Researcher: A protein surface that mixes charged and oily side chains poses a problem: a binder must cover the oily parts without stranding polar groups away from water. Our target is methylated-DNA--protein-cysteine methyltransferase from Thermoprotei, and our binder is a nanobody.

The target sequence is: MDEEILYDVLEFIPMGYVTTYKALGKFLGINQRKVAYLLKNNKNPIIVPCHRVVMSNGELGGYTPYGKNFKKSLLESEGVKIVNGKVDKKCIIEDLSLLEKFY

The starting nanobody is: QLQLVESGGGLVQPGGSLRLSCEASGFTVSDNSNGWYRQAPGKQRELVAFIIRNGRPNWADSVKGRFTISRDNAKNTVYLQMNSLRPEDTAIYYCATIRKPPEPGEPNDIYWGKGTPVTVSS

Modelled complex:
């Protein structure tokens, strides 16, 4: 249930943008560590865009098994701006309430 | 109008090689990110290899060193070169393209091929 909803929400995060573990945790009513665990379990990365989830301070976090450098390249290829290892605030969606109409 | 057609699958012995092709119609492969996914009977679909818009590839740990993804922009085609094949590589292989959606705030625009079966068996 949480995993299915998490993946559905991720598919609404537009290319060129990211959300945060904190925002997803708030939206789902679960802690950030469980969000990270569920994202690591994603068997369909890229099409289910778990790479579009970063830390609240804009740091990328990990991307198992592909690596942080690939995550950076993938996000940049999608139009996400990354400066000094942090995603630009303008690319970060912290308020997921716009997605509530679908749930 | 938008279409992905996979080809090149078949029956091969362990240790053998196959080259899968995915020809795109209705969009340009180099403008998008492209991937190969596979699904074995009774198993969840999984990523095999991916090439992002800037041409940088990556792949699943299970195929690292054995499979290579590439594209030929003149033919509008994405390839998966599969070497040192093992029985556990037996699956239906699907090509996928992830496009930017036409409207902001909409879901990703994902296109799938019909799949090409690969069987690795003695």
């Amino acid at each position: 249930m949480d995993e299915e909803i998490l993946y559905d929400v991720l598919e609404f995060i537009p290319m060129g943008y990211v959300t945060t573990y904190k925002a997803l945790g708030k939206f789902l009513g679960i802690n950030q560590r469980k969000v990270a665990y569920l994202l690591k379990n994603n068997k369909n990365p890229i099409i289910v865009p778990c790479h579009r989830v970063v830390m609240s301070n804009g740091e990328l976090g990990g991307y198992t098994p592909y690596g942080k450098n690939f995550k950076k390249s993938l996000l940049e290829s999608e139009g996400v701006k990354i400066v000094n290892g942090k995603v630009d605030k303008k690319c970060i969606i912290e308020d997921l309430s716009l997605l509530e109409k679908f749930y | 109008q938008l279409q992905l057609v996979e080809s090149g699958g078949g029956l091969v012995q362990p240790g053998g090689s196959l080259r899968l092709s995915c020809e795109a119609s209705g969009f340009t492969v180099s403008d998008n990110s492209n991937g190969w996914y596979r699904q074995a009977p009774g198993k969840q679909r999984e990523l095999v290899a991916f090439i992002i818009r800037n041409g940088r590839p990556n792949w699943a740990d299970s195929v690292k060193g054995r499979f290579t993804i590439s594209r030929d922009n003149a033919k509008n085609t994405v390839y998966l070169q599969m070497n040192s094949l093992r029985p556990e590589d037996t699956a239906i292989y699907y090509c996928a393209t992830i496009r930017k959606p036409p409207e902001p705030g909409e879901p990703n625009d994902i296109y799938w091929g019909k799949g090409t079966p690969v069987t690795v068996s003695s």

Modeller: Every structure and binding outcome here is a computed prediction, not a measurement. Numbering is sequential along each chain and follows no antibody scheme. Each variant is compared with the working design, the best so far.

Researcher: Would I52L in CDR2, with I110R in CDR3, disrupt binding?

Modeller: Yes, predicted binding weakens. One mutation shifts a side-chain branch and the other adds positive charge. Neither this variant nor the start docks reliably, so their contacts are uncertain.

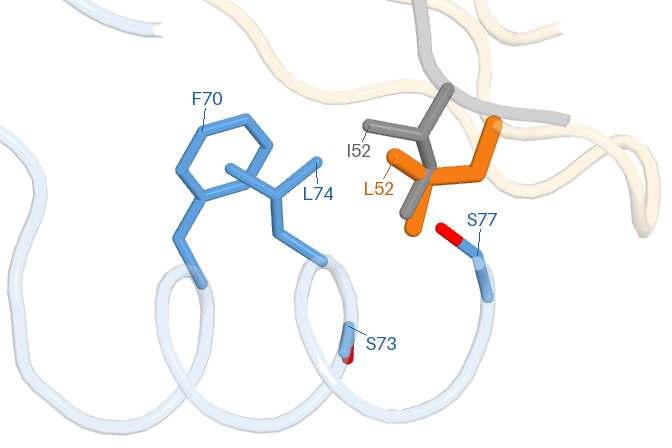
I52L is shown with the old side chain gray, the new one orange, and target Phe70, Ser73, Leu74 and Ser77 blue. Here and below, any dashes link polar atoms that lie close in one sampled model; the description keeps to bonds found in a majority of the models.

Researcher: Would F50Y in CDR2, with N108W in CDR3, make binding weaker or stronger?

Modeller: Weaker, the predictions suggest. The pair adds a hydroxyl and a bulky ring without establishing a dependable binding position.

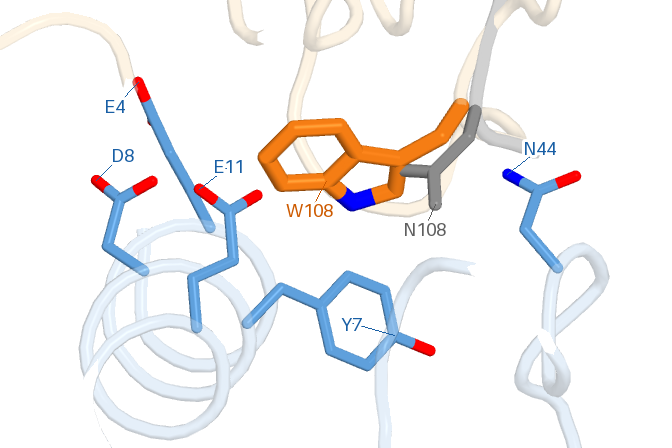
N108W is shown with target Tyr7, Asp8 and Glu11, the old binder overlaid on the new pose.

Researcher: Would P57N in CDR2, with N108D, hurt the binder's grip?

Modeller: No, predicted binding holds steady. Removing proline's backbone constraint and adding an acid leaves the docking unresolved, and neither mutation is kept.

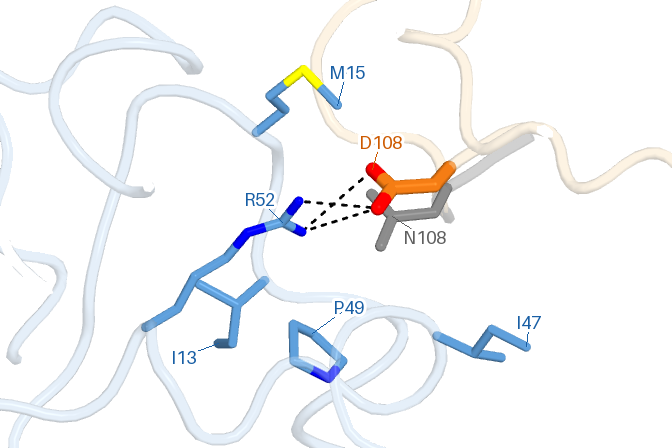
N108D is shown with target Met15, Ile47 and Arg52.

Researcher: Would I52P, with P107L in CDR3, disrupt binding?

Modeller: Yes, it is predicted to suffer. Adding one proline and removing another could reshape both loops, though there is no reliable complex to confirm that.

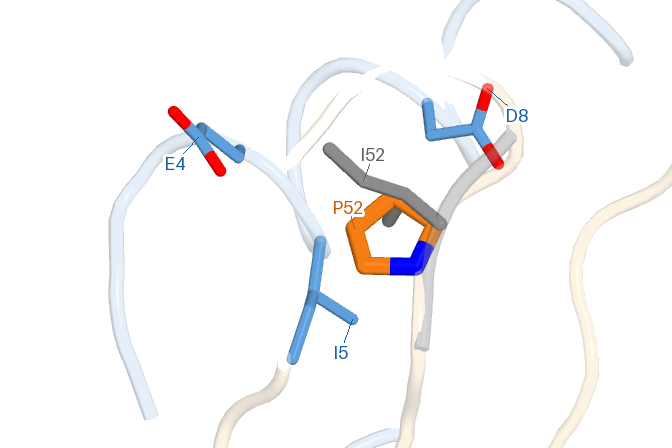
I52P is shown with target Glu4, Ile5 and Asp8, the binders overlaid.

Researcher: Would I52N with R56S, both in CDR2, bind more weakly or more strongly?

Modeller: More weakly, by prediction. Small polar groups replace a hydrocarbon and a long cation, and the placement remains doubtful.

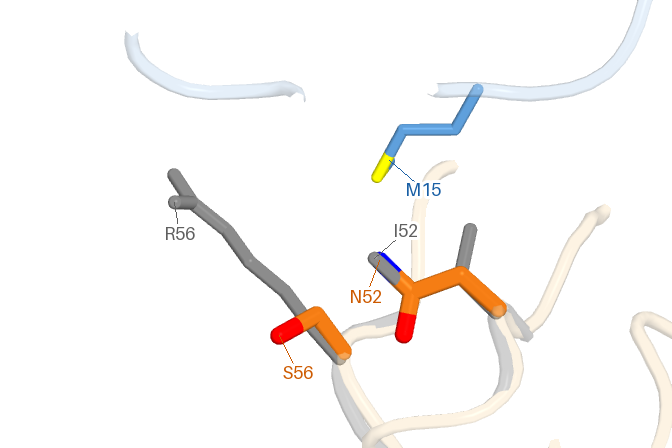
I52N and R56S appear in an overlay with target Met15.

Researcher: Would F50W, with I98M in CDR3, hurt the grip?

Modeller: Yes, it is expected to loosen. Both positions stay hydrophobic but change shape, and the fit is too uncertain to blame either.

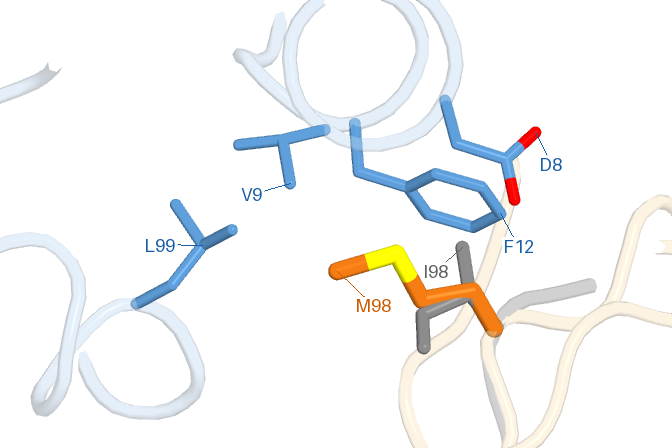
I98M appears in an overlay with target Val9, Phe12 and Leu99.

Researcher: Would N58R with W59N disrupt binding?

Modeller: Yes, modelled binding declines. CDR2 gains a charge and loses an aromatic ring, with no trustworthy contacts to explain the decline.

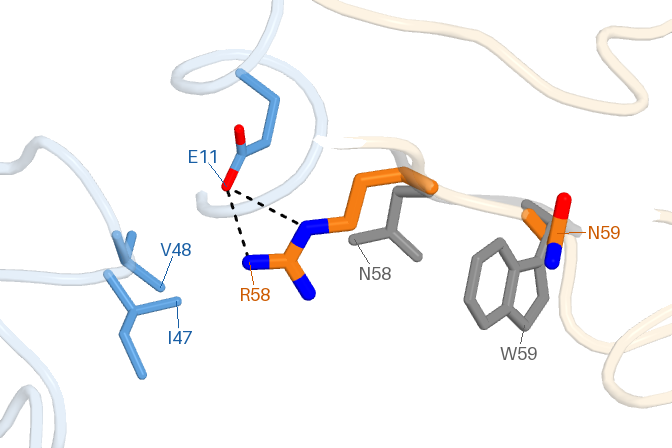
N58R and W59N appear in an overlay with target Glu11, Ile47 and Val48.

Researcher: Would I52S with N108Y be weaker or stronger?

Modeller: Weaker, as computed. CDR2 loses hydrophobic bulk while CDR3 gains a ring, and the orientation stays unsettled.

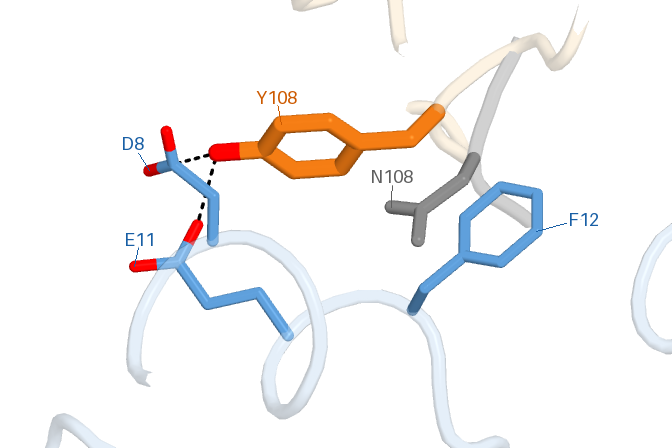
N108Y appears in an overlay with target Asp8, Glu11 and Phe12.

Researcher: Would R53L in CDR2, with N108D, hurt the grip?

Modeller: Yes, the predicted grip weakens. Both mutations make the binder more negative, but without a credible interface I cannot say charge is responsible.

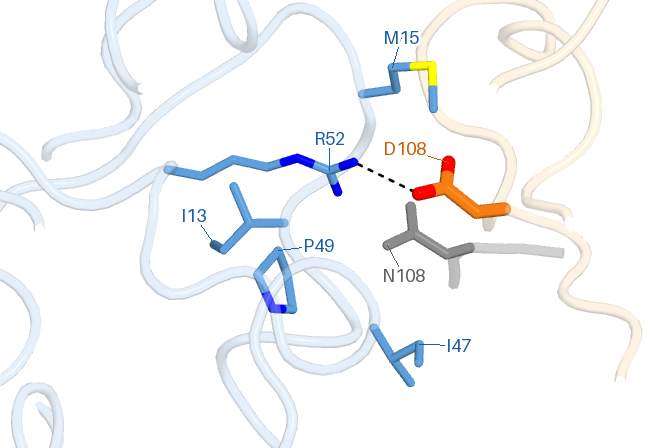
N108D is shown with target Ile13, Met15, Ile47 and Arg52.

Researcher: Would I52F with N58I disrupt binding?

Modeller: Yes, the prediction is worse. Making CDR2 more hydrophobic in this way does not define where it sits.

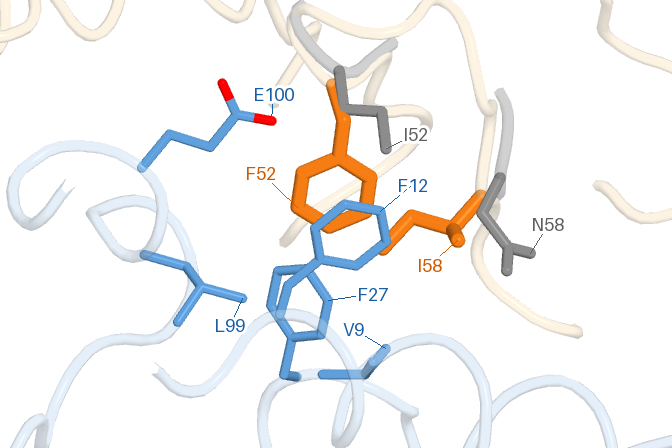
I52F and N58I appear in an overlay with target Phe12, Phe27 and Leu99.

Researcher: Would I52P with N108L weaken binding or strengthen it?

Modeller: Weaken it, according to the predictions. Proline restricts the backbone and leucine replaces a polar amide, but the docking is too doubtful to interpret. The start remains the working design.

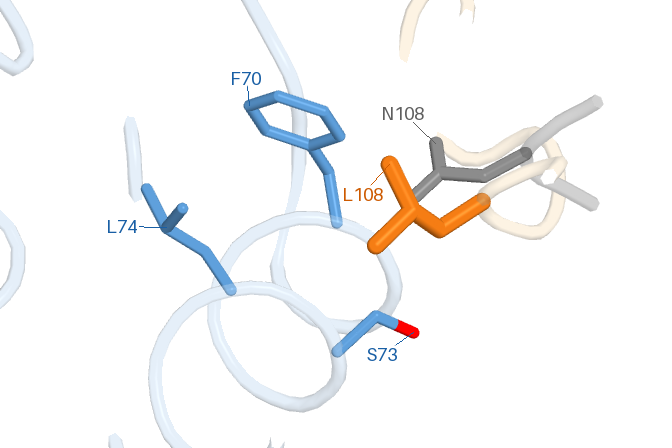
N108L appears in an overlay with target Phe70, Ser73 and Leu74.

Researcher: Would R56Y hurt the grip?

Modeller: No, predicted binding improves greatly. With Arg56 the binder has no settled position, whereas Tyr56 lies against Asn69, Phe70 and Ser73 on a target helix. A rigid, neutral ring plausibly covers that patch better than a flexible cation. The earlier serine offers no such surface, although it comes paired with I52N. R56Y is carried forward.

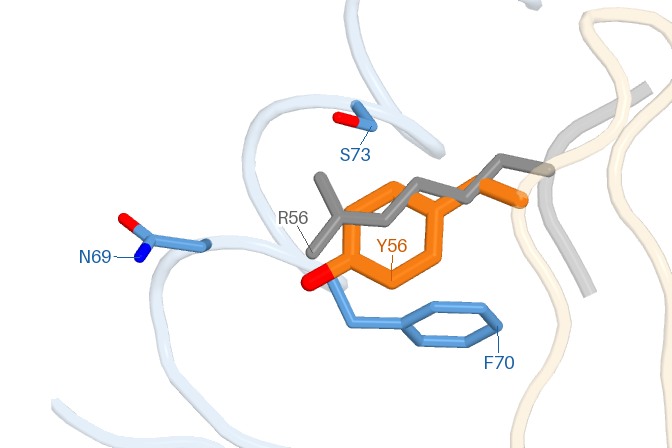
R56Y is shown with target Asn69, Phe70 and Ser73.

Researcher: Would S33N in CDR1, with N58I, disrupt binding?

Modeller: No, it enhances predicted binding. Binder Ser33 only grazes target Ser77, while the longer Asn33 hydrogen-bonds to it. Binder Ile58 gives up Asn58's hydrogen bond to the backbone of target Tyr66 but still rests against Tyr66 and Phe70, whose rings may prefer a hydrocarbon neighbour. Binder Tyr56 also gains a hydrogen bond to the target's Phe70 backbone. Both mutations are kept, and neither can take sole credit.

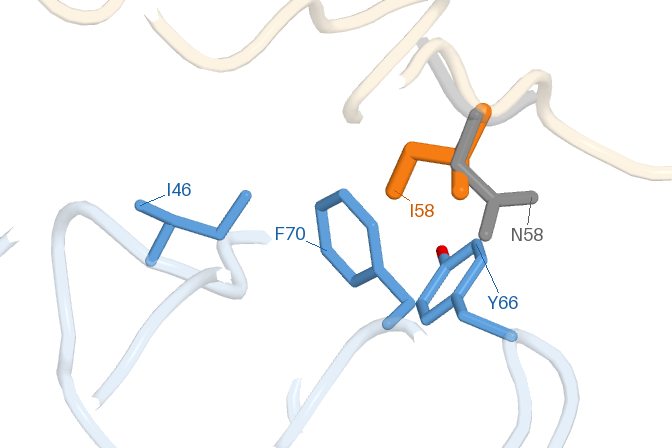
N58I is shown with target Ile46, Tyr66 and Phe70.

Researcher: Would the I110K variant bind more weakly or more strongly?

Modeller: Probably neither; the predictions are roughly equal. Binder Lys110 keeps isoleucine's contact with target Ile47, adding a hydrogen bond to that residue's backbone and a salt bridge to target Glu11. The cost of stripping water from the charges may cancel the gain. The working design stays unchanged.

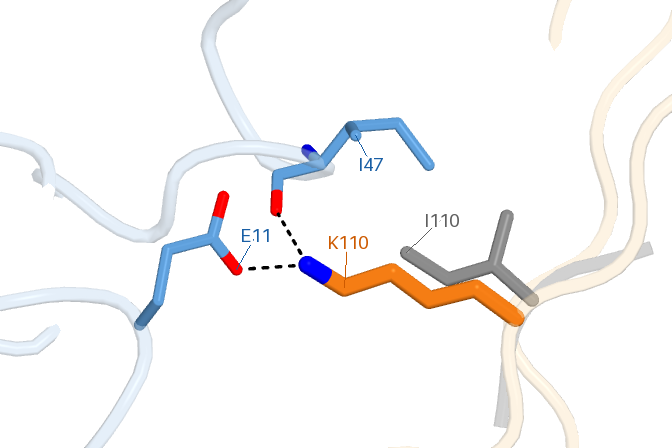
I110K is shown with target Glu11 and Ile47.

Researcher: Would R53D together with I110K hurt the grip?

Modeller: No, it is predicted to improve it. Lys110 makes the same contacts as in the previous variant. Binder Arg53 leans on target Ser77 and hydrogen-bonds to its backbone, whereas Asp53 hardly reaches it. Binder Asn108 also loses a hydrogen bond to target Arg52. Since I110K alone is neutral, R53D appears to help, at least alongside Lys110, though the contacts do not explain why. Both join the working design.

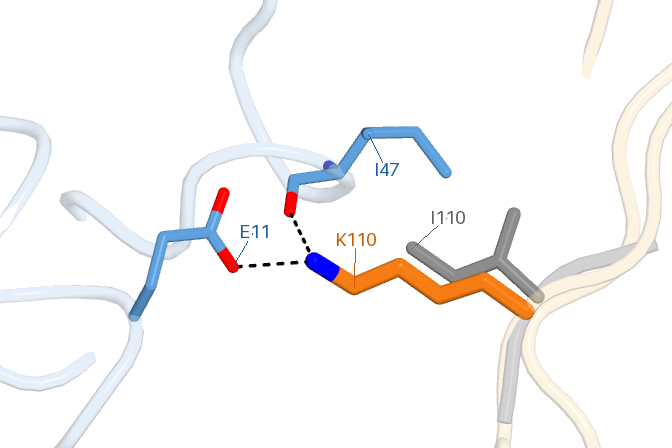
I110K is shown beside target Glu11 and Ile47.

Researcher: Would N33Y disrupt binding?

Modeller: No, modelled binding looks undisturbed. Like Asn33, binder Tyr33 hydrogen-bonds to target Ser77. It also bonds to that residue's backbone and spreads over target Met15, Leu74, Ser77 and Glu78. Binder Asp53 gains a hydrogen bond to Ser77, and binder Gly105 and Asn108 engage Met15, but binder Arg45 loses its packing against target Asn44. The added contacts bring no net benefit, so Asn33 stays.

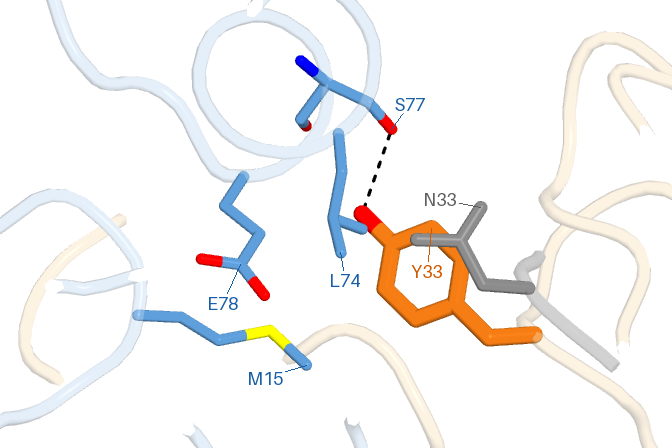
N33Y is shown with target Met15, Leu74, Ser77 and Glu78.

Researcher: Would N33D with I58Q be weaker or stronger?

Modeller: Much weaker, the predictions say. The working design's hydrogen bond to target Ser77 and packing against Tyr66 and Phe70 give way to an altogether uncertain placement. A new charge at binder position 33, a polar amide at 58, or both could be responsible. Neither is kept.

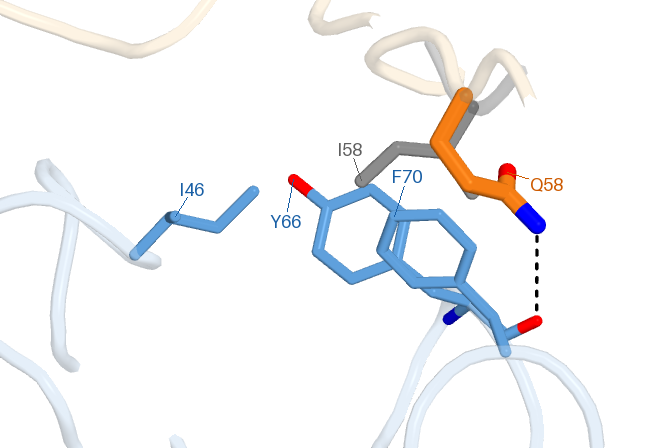
I58Q is shown with target Ile46, Tyr66 and Phe70.

Researcher: Would D53R with I58L hurt the grip?

Modeller: Yes, predicted binding falls sharply. Binder Arg53 regains the packing and backbone hydrogen bond at target Ser77 that Asp53 lacks, and Leu58, like isoleucine, meets target Tyr66 and Phe70. These contacts do not explain the loss. Undoing R53D probably costs something, and leucine's different branching may fit less well. The working design stands.

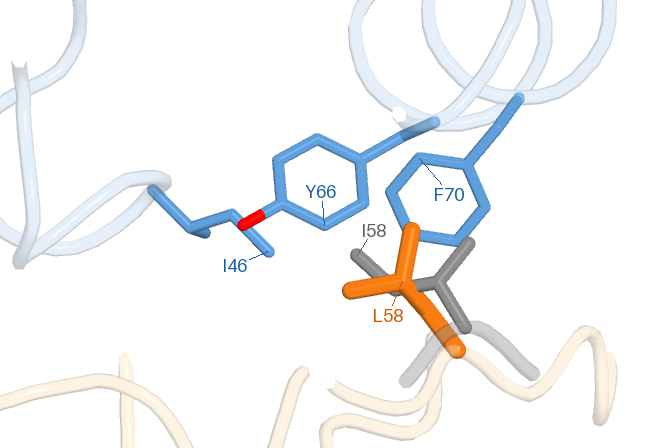
I58L is shown with target Ile46, Tyr66 and Phe70.

Researcher: Would A96Y with P101I, both in CDR3, disrupt binding?

Modeller: Yes, severely, in the prediction. Binder Tyr96 presses against target Ile47, which alanine only brushes, while position 101 skims target Met15 either way. In the binder's framework, Tyr37 and Gln44 lose their packing against target Asn44 and Lys43 respectively, and Arg45 loses its backbone hydrogen bond to Asn44. The larger ring may wedge the surfaces apart, or losing proline may alter the loop. Neither mutation is kept.

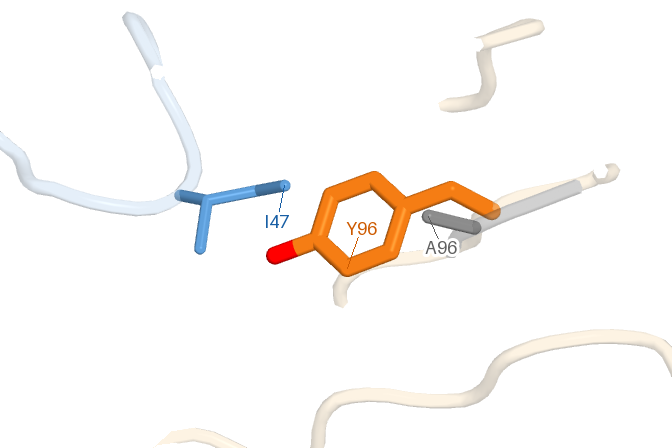
A96Y is shown with target Ile47.

Researcher: Which design ranks best overall?

Modeller: The one carrying S33N, R53D, R56Y, N58I and I110K. It has a confidently modelled interface and is predicted to bind far better than the start.

Its sequence is: QLQLVESGGGLVQPGGSLRLSCEASGFTVSDNNNGWYRQAPGKQRELVAFIIDNGYPIWADSVKGRFTISRDNAKNTVYLQMNSLRPEDTAIYYCATIRKPPEPGEPNDKYWGKGTPVTVSS

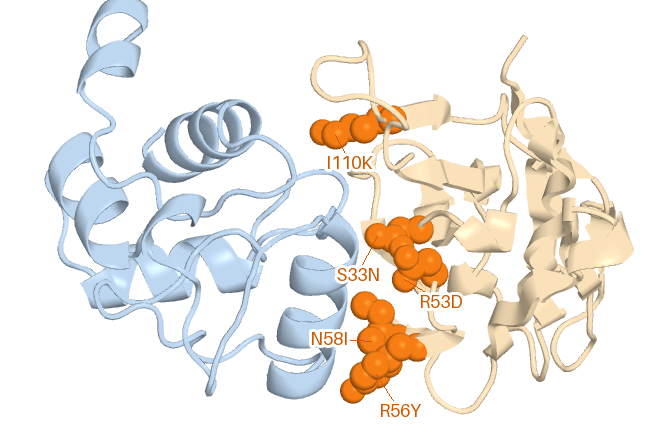
The whole final complex shows the target pale blue, the binder pale orange, and side chains that differ from the start as orange spheres.

Researcher: What does this target want from a binder?

Modeller: The predictions favor aromatic and branched hydrophobic side chains around target Phe70. Binder Tyr56 has the clearest support, with Ile52 and Ile58 alongside. At binder position 33, asparagine and tyrosine both hydrogen-bond to target Ser77 and serve about equally. Binder Asp53 is favored together with Lys110, which pairs with target Glu11.

The target loop from Lys43 to Ile47 takes both hydrophobic cover, from binder Phe50, Ile98 and Trp112, and hydrogen bonds, from framework Tyr37, Arg45 and the Leu47 backbone. Binder Lys100 lies against target Met15.

The predictions argue against glutamine or leucine at binder position 58, and against bulk at 96 combined with loss of Pro101, although each warning comes from paired mutations. They favor preserving the fit to both helix and loop over simply adding contacts.